Side-chain replacements in a minibinder against a MarR-type domain

A tyrosine near the start of a helix is the most distinctive residue of this site on an HTH MarR-type domain-containing protein from Hyphomicrobiales. Beside it lie β-strands that mix small, hydrophobic and charged residues. All structures here are computed, and each reported change in binding is a model's assessment of the interface, not a measurement.

Target sequence: MFDFANFLPYLLNRAGARLAIAWGRDAKPLGATLQEWRVLAALSTQRPQRMSELAISTTIDRTTLSRLVTRMEESTMVVRGRSEDDGREVQIDLTAYGEQLTQRMLPLATRYETVALDGFSPAEVATFKDMLKRVFTNLDRI

The starting minibinder, 93 residues long: MEKEYYIAYAKKPSNEYGPDAIIGILEKDGKNAKMKIIYFNKKEGILFSKTYDKKKNPKEFNRNVKIMKERGLGKPASKEEAEKVYKKYAKKR

Predicted structure:
């Protein structure tokens, strides 16, 4: 018998959907969507980034990412540009607004993680995150 | 003291919470410099302001000057043009 309620993709999608709904509600007055947050967070970890690097960092396909970055640039969250020093690649960087927006949104993201992991020991959290990373890597085969 | 002014506008109308206009002010005083950036929203007025001091925050100063000038976030402007933007956007509505 197929147990849909315990099917891994369903479990992942349900947890993700609850986070996305909460994000949509709570992040709207802060001024960024979930996809915009993913780009902001990736850049806050390493910036500037080439478009190809950012696609890998965010797991967003290049066509979708290009449109998203264009909208973010139009909203002054990021800039595109080249410098004479780095060999002419188009790179994406955070503006001061993009950086501040990232900092305003970070406590929300941290709170969601804290709630989601309530009751887990530090060892359980480490194992759980490792298992999720392994699932992600296995899925690269598809 | 030398001052350079820069103005940018959000190309797409922002949501109620994002900026509509930006003023950059680069102040130079001998070896030292400061980059002040003011972000405005048409409803809220001044959203925030940051000043990057070359002596105190050299990495962030250099990054934000590069973003404003070399990456083209802002367009060079006169003091008078920057003052007009300030007057237009600084009031909360």
């Amino acid at each position: 018998m197929f147990d849909f309620a315990n099917f891994l993709p369903y479990l992942l999608n349900r947890a993700g959907a609850r986070l996305a709904i909460a994000w949509g509600r709570d992040a709207k007055p802060l001024g960024a969507t979930l996809q915009e947050w993913r780009v902001l967070a990736a850049l806050s970890t390493q910036r500037p980034q080439r478009m190809s690097e950012l696609a890998i960092s965010t797991t967003i396909d290049r066509t979708t990412l290009s449109r998203l970055v264009t909208r973010m640039e139009e909203s002054t969250m990021v800039v595109r540009g080249r410098s004479e020093d780095d060999g002419r690649e188009v790179q994406i960087d955070l503006t001061a607004y993009g950086e501040q927006l990232t900092q305003r949104m970070l406590p929300l993201a941290t709170r969601y993680e804290t709630v989601a992991l309530d009751g887990f020991s530090p060892a359980e959290v480490a194992t759980f995150k490792d298992m999720l990373k392994r699932v992600f890597t296995n899925l690269d085969r598809i | 003291m030398e001052k350079e002014y820069y103005i940018a506008y959000a190309k797409k109308p922002s949501n109620e919470y994002g900026p509509d206009a930006i003023i950059g002010i680069l102040e130079k005083d001998g070896k030292n410099a400061k980059m002040k950036i003011i972000y405005f929203n048409k409803k809220e007025g001044i959203l925030f302001s940051k000043t990057y001091d070359k002596k105190k925050n050299p990495k962030e100063f250099n990054r934000n000057v590069k973003i404003m000038k070399e990456r083209g976030l802002g367009k060079p402007a006169s003091k008078e043009e920057a003052e007009k933007v300030y007057k237009k956007y600084a009031k909360k509505r």

Each mutant is made from, and compared with, the best design so far, called the working design. Replaced residues belong to the binder, and their partners to the target unless stated otherwise.

1. Tyr17 to Ser alters a loop residue resting on target Pro29, while Ile37 to Leu and Tyr52 to Ile alter strand residues that graze Ala96 and, for Tyr52, Glu99. The mutant ranks about level and is not kept. Ser17 only brushes Gly31 and Tyr97, and Ile52 has no steady partner, suggesting that neither original tyrosine is essential at this stage.

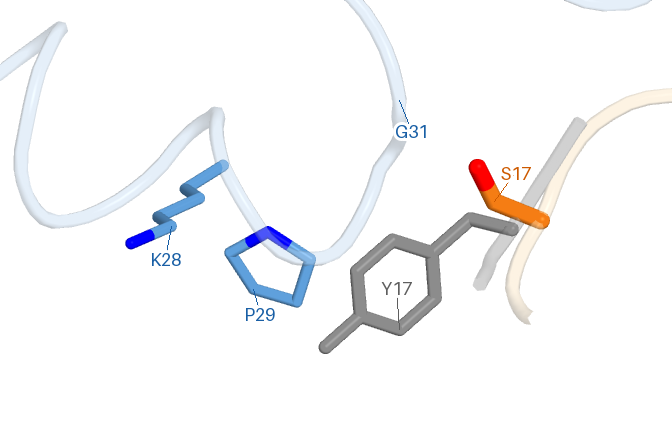
Tyr17 to Ser near Lys28, Pro29 and Gly31, with the old side chain gray, the new one orange and target residues blue. Only one of the repeated predictions is pictured each time, with dashes for its possible hydrogen bonds; only those that persist from model to model count as bonds in the text.

2. Pro19 to Ala and Tyr39 to Arg change residues that lie against target Tyr97; Tyr39 also covers Ala96 and hydrogen-bonds to the Tyr97 backbone. The mutant ranks far lower, and the model cannot place it reliably. A shortened loop residue and a charged side chain may suit this nonpolar patch poorly.

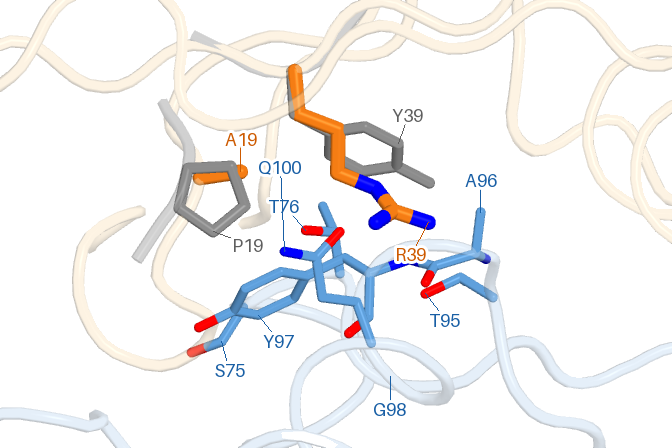
Tyr39 to Arg and Pro19 to Ala, overlaid on the earlier pose, near target Thr76, Ala96 and Tyr97.

3. Ala8 to Gly lies away from the interface, and Glu60 to Gln removes a negative charge near target Glu99. Arg71 to Phe replaces a residue of the first helix that lies on Val79 and Gly81 and hydrogen-bonds to Gln91 and the Gly81 backbone. The mutant comes out ahead in the prediction and becomes the working design. Phe71 gives up those bonds but spreads over Val79, Arg80, Gly81, Gln91 and Asp93. Glycine leaves room for a flat ring, though relief of repulsion at position 60 could equally explain the gain.

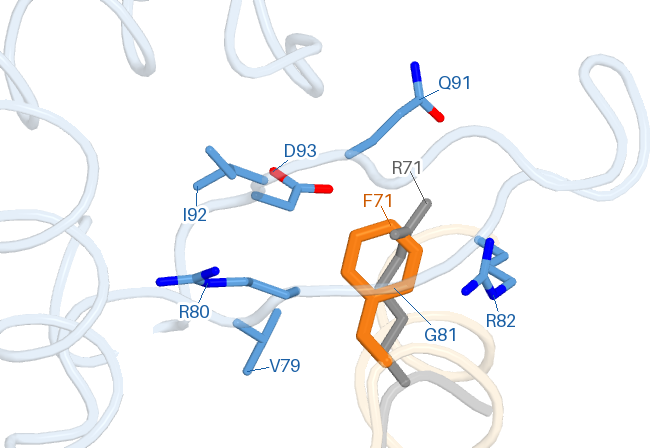
Arg71 to Phe over target Val79, Arg80, Gly81, Gln91 and Asp93.

4. Lys12 to His changes a loop residue bonded through its backbone to target Glu74 and Ser75. Arg63 to Tyr changes one lying against Arg47, and Phe71 to Leu removes the ring from the strands. The mutant is far inferior by the score. No dependable pose emerges, so the cause cannot be located.

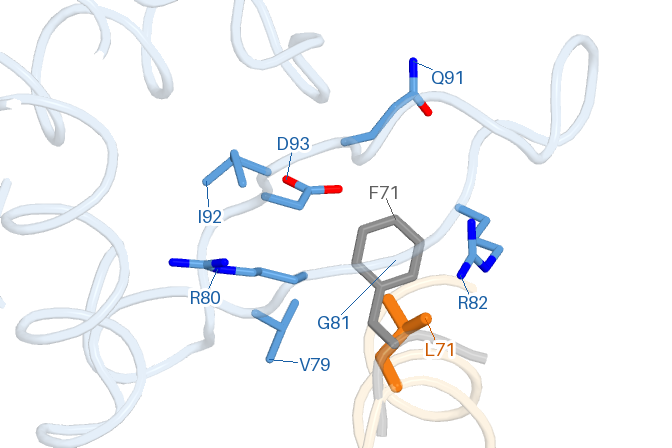
Phe71 to Leu beside target Val79, Gly81, Gln91 and Asp93.

5. Tyr17 to Asn removes the ring on target Pro29, and Lys66 to Arg changes a helix residue that skims Ser83. This pair is predicted to bind more tightly, and both replacements are carried forward. Asn17 merely brushes Pro29 and Tyr97, and Arg66 brushes Pro48, so the contacts do not explain the improvement.

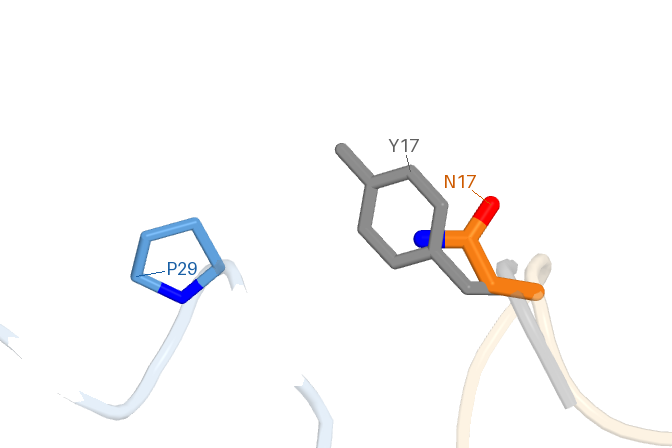
Tyr17 to Asn next to target Pro29.

6. Ala10 to Gly, Asn17 to Leu and Arg66 to Gln all affect light contacts, with target Glu74 and Thr76, Pro29 and Tyr97, and Pro48, respectively. The mutant ranks lower. Leu17 skirts the stretch from Lys28 to Gly31 without settling, and binder Glu70 gains a hydrogen bond to the backbone of target Glu84. A looser loop or the lost charge at 66 may outweigh that bond.

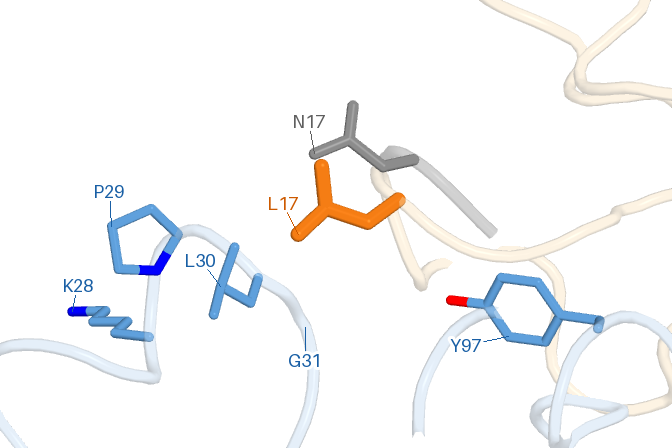
Asn17 to Leu near target Lys28, Pro29, Leu30, Gly31 and Tyr97.

7. Lys11 to Arg changes a loop residue on target Glu74, Arg66 to Ala shortens the side chain near Pro48, and Phe71 to Tyr adds a hydroxyl over the strands. Weaker binding is predicted. Arg11 forms a salt bridge with target Glu73, and Tyr71 hydrogen-bonds to Gln91 but leaves Asp93, while Ala66 has no steady partner. Exposed polar bonds compete with water and may not repay what is lost.

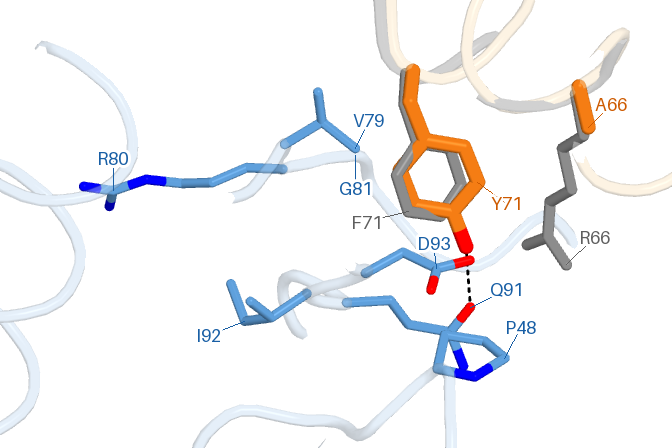
Phe71 to Tyr and Arg66 to Ala near target Pro48, Val79, Gln91 and Asp93.

8. Asn15 to Gln lengthens a loop residue with no lasting contact, and Tyr52 to Lys replaces one that grazes target Ala96. The mutant falls far behind in the prediction. Neither new residue holds a contact, so the interface offers no explanation. Since isoleucine was tolerated at 52 in mutant 1, lysine may unsettle the binder's own sheet.

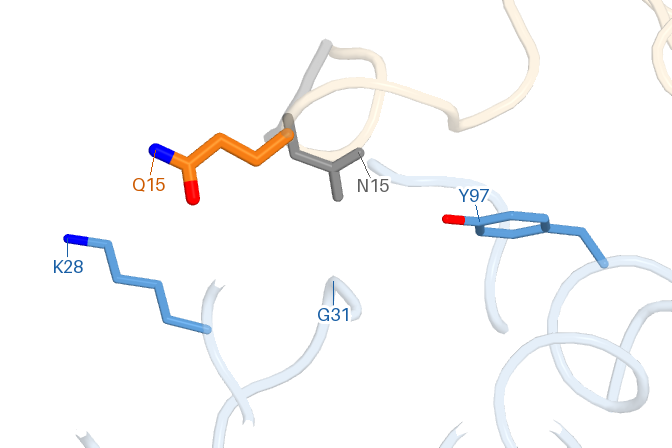
Asn15 to Gln near target Lys28, Gly31 and Tyr97.

9. Phe48 to Val shrinks a strand residue covering target Ala96, Tyr97 and Gln100, and Ile67 to Met changes a helix residue on Val79 and Asp93. Together they are predicted to be very harmful. Met67 extends to Leu94 and Thr95, but Val48 loses Ala96, and binder Lys11 no longer rests on Glu74. The missing ring at 48 is a plausible cause, though it is not tested alone.

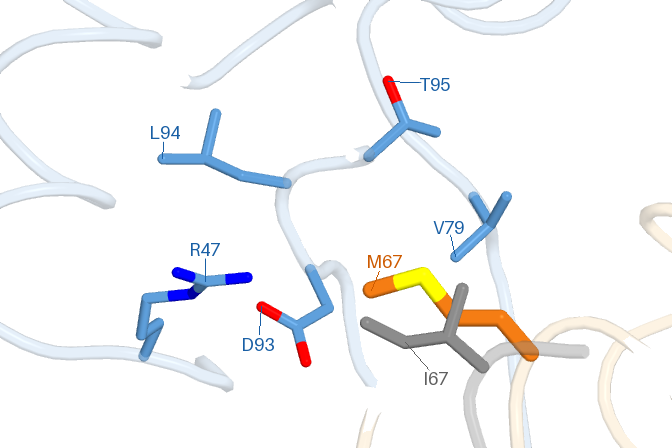
Ile67 to Met among target Val79, Asp93, Leu94 and Thr95.

10. Pro19 to Asn affects packing on target Thr76 and Tyr97, Tyr39 to Thr affects packing on Ala96 and Tyr97 and a bond to the Ala96 backbone, and Arg66 to Ala removes a light touch on Pro48. The mutant ranks much lower. Asn19 hydrogen-bonds to Thr76 and Tyr97, while Thr39 hardly reaches Tyr97. As in mutant 2, this patch seems to prefer nonpolar cover.

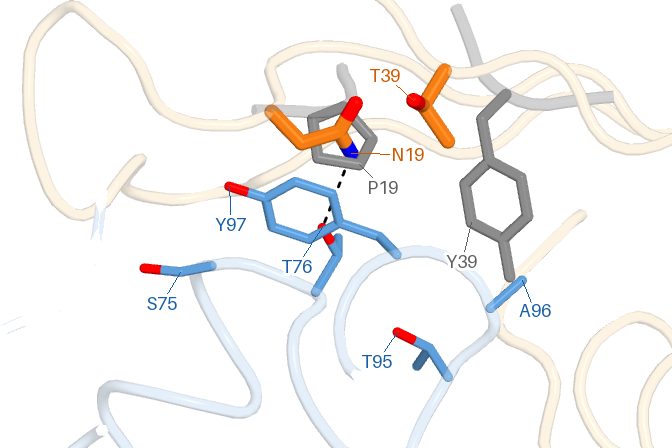
Pro19 to Asn and Tyr39 to Thr facing target Thr76, Ala96 and Tyr97.

11. Pro13 to Asn and Asn15 to Phe alter loop residues without steady partners. The pair is predicted to be harmless, but brings no gain and is set aside. Phe15 settles on target Lys28 and Gly31, a peripheral contact that apparently adds little.

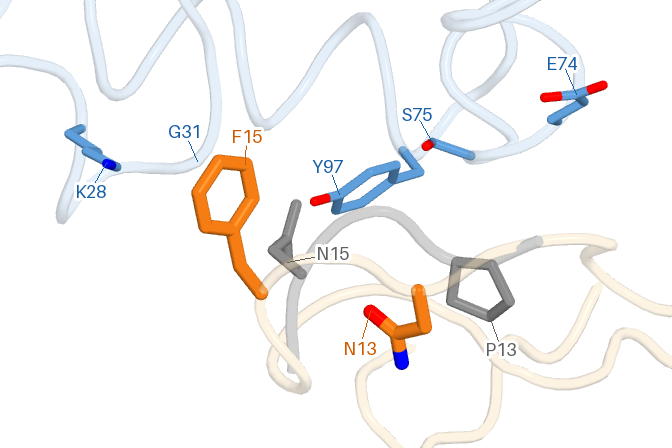
Asn15 to Phe and Pro13 to Asn near target Lys28, Gly31, Glu74 and Ser75.

12. Lys50 to Glu reverses a charge at the edge of target Ala96, and Arg63 to Met removes the like charge beside Arg47. The mutant is predicted to bind much more weakly. Met63 still lies on Arg47, and Glu50 has no stable contact. Both replacements make the binder more negative, which may be unwelcome near target Asp93 and Glu99.

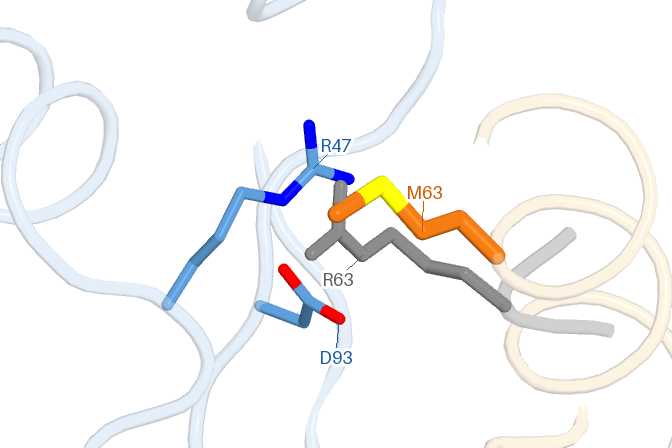
Arg63 to Met beside target Arg47 and Asp93.

13. Ser14 to Asp changes a loop residue clear of the target, and Phe71 to Leu replaces the ring spanning the strands. The result is inferior by the score. Leu71 retains only Val79 and Gly81, so reduced coverage is a likely cause, although Asp14 may contribute.

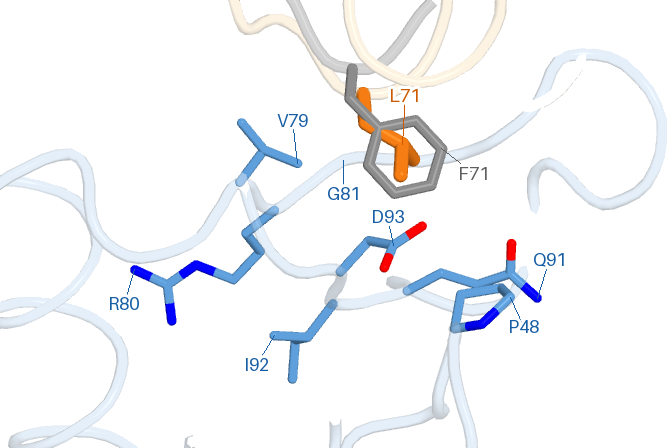
Phe71 to Leu over target Val79, Arg80, Gly81, Gln91 and Asp93.

14. Phe71 to Leu recurs, now with Ile67 to Phe at the neighbouring position on target Val79 and Asp93. The ranking is essentially unchanged, and the working design stays. Phe67 extends to Leu94 and Thr95, while binder Gln60 bonds to Glu99 and binder Arg63 pairs with Asp93. These additions may compensate for the smaller residue at 71.

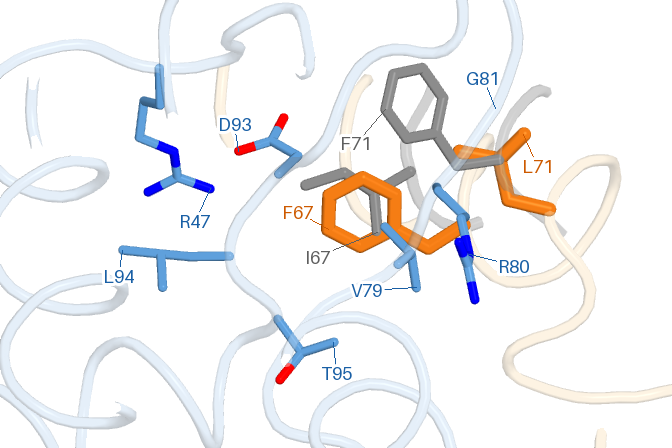
Phe71 to Leu and Ile67 to Phe against target Val79, Gly81, Asp93 and Thr95.

15. Tyr52 to Lys, at the edge of target Ala96, is combined with Arg63 to Glu, beside Arg47. The mutant comes out far behind, with no reliable predicted pose. Glutamate might attract Arg47, but it could also repel Asp93 and Glu99. Lys52, shared with mutant 8, is equally suspect.

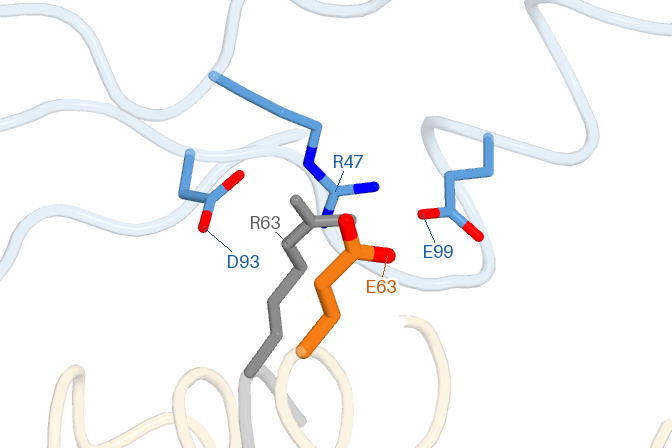
Arg63 to Glu near target Arg47, Asp93 and Glu99.

16. Asn64 to His changes a helix residue with no steady partner, and Phe71 to Trp enlarges the ring on the strands. The mutant is superior by the score and becomes the working design. His64 lies against target Thr95 and Ala96 and hydrogen-bonds to Glu99, as binder Tyr52 and Gln60 now do. Trp71 keeps the earlier coverage, reaches Pro48 and bonds to the Arg82 backbone. Either set of additions could account for the gain.

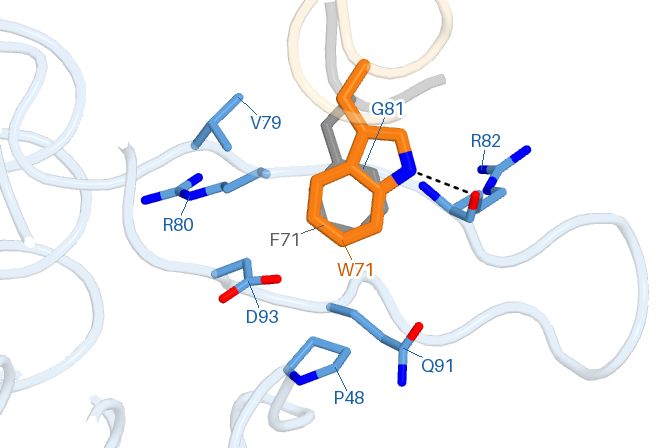
Phe71 to Trp among target Pro48, Val79, Gly81, Arg82, Gln91 and Asp93.

17. Tyr39 to Ile replaces the ring on target Ala96 and Tyr97, and Trp71 to Asn replaces the one across the strands. The mutant ranks about the same and is not adopted. Ile39 keeps Tyr97 while binder Ile37 takes over Ala96, and Asn71 touches Val79 and bonds to the Arg80 backbone. Neither ring appears indispensable here, perhaps because His64 and its neighbours now support the interface.

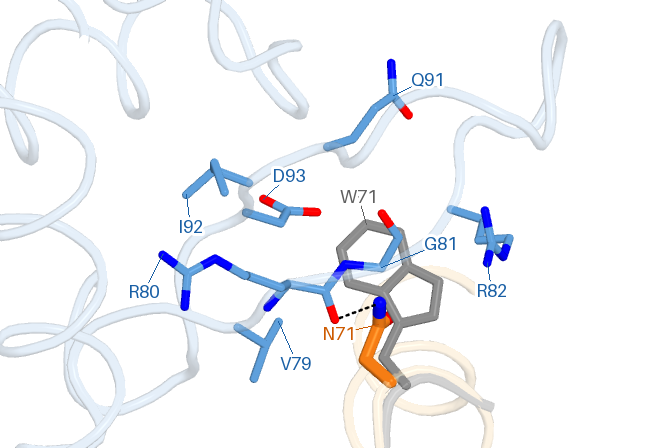
Trp71 to Asn beside target Val79, Arg80 and Gly81.

The best design is mutant 16, which ranks far higher than the start and has a confidently predicted interface. It carries Gly8, Asn17, Gln60, His64, Arg66 and Trp71.

Its sequence: MEKEYYIGYAKKPSNENGPDAIIGILEKDGKNAKMKIIYFNKKEGILFSKTYDKKKNPKQFNRHVRIMKEWGLGKPASKEEAEKVYKKYAKKR

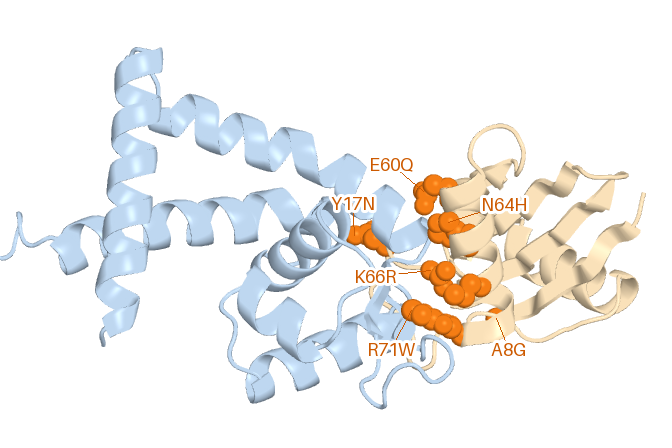
The final complex, with the target pale blue, the binder pale orange and side chains that differ from the start as orange spheres.

The predictions favor nonpolar cover of target Ala96 and Tyr97, supplied by binder Pro19, Phe48 and a tyrosine or isoleucine at 39. On the strands around target Val79 and Gly81, they favor a hydrophobic residue at binder position 67 and tryptophan or phenylalanine at 71, although smaller residues at 71 hold level in some combinations.

The target's acidic residues are best met by hydrogen-bond donors and positive charges. In the final model, binder Tyr52, Gln60 and His64 bond to Glu99, Arg63 and Arg66 pair with Asp93, and Lys11 and Lys12 hold Glu74.

The predictions argue against lysine at binder position 52, a small residue at 48, arginine or threonine at 39, and the loss of Pro19, Arg63 or Arg66. Each of these preferences is an inference from replacements made in combination.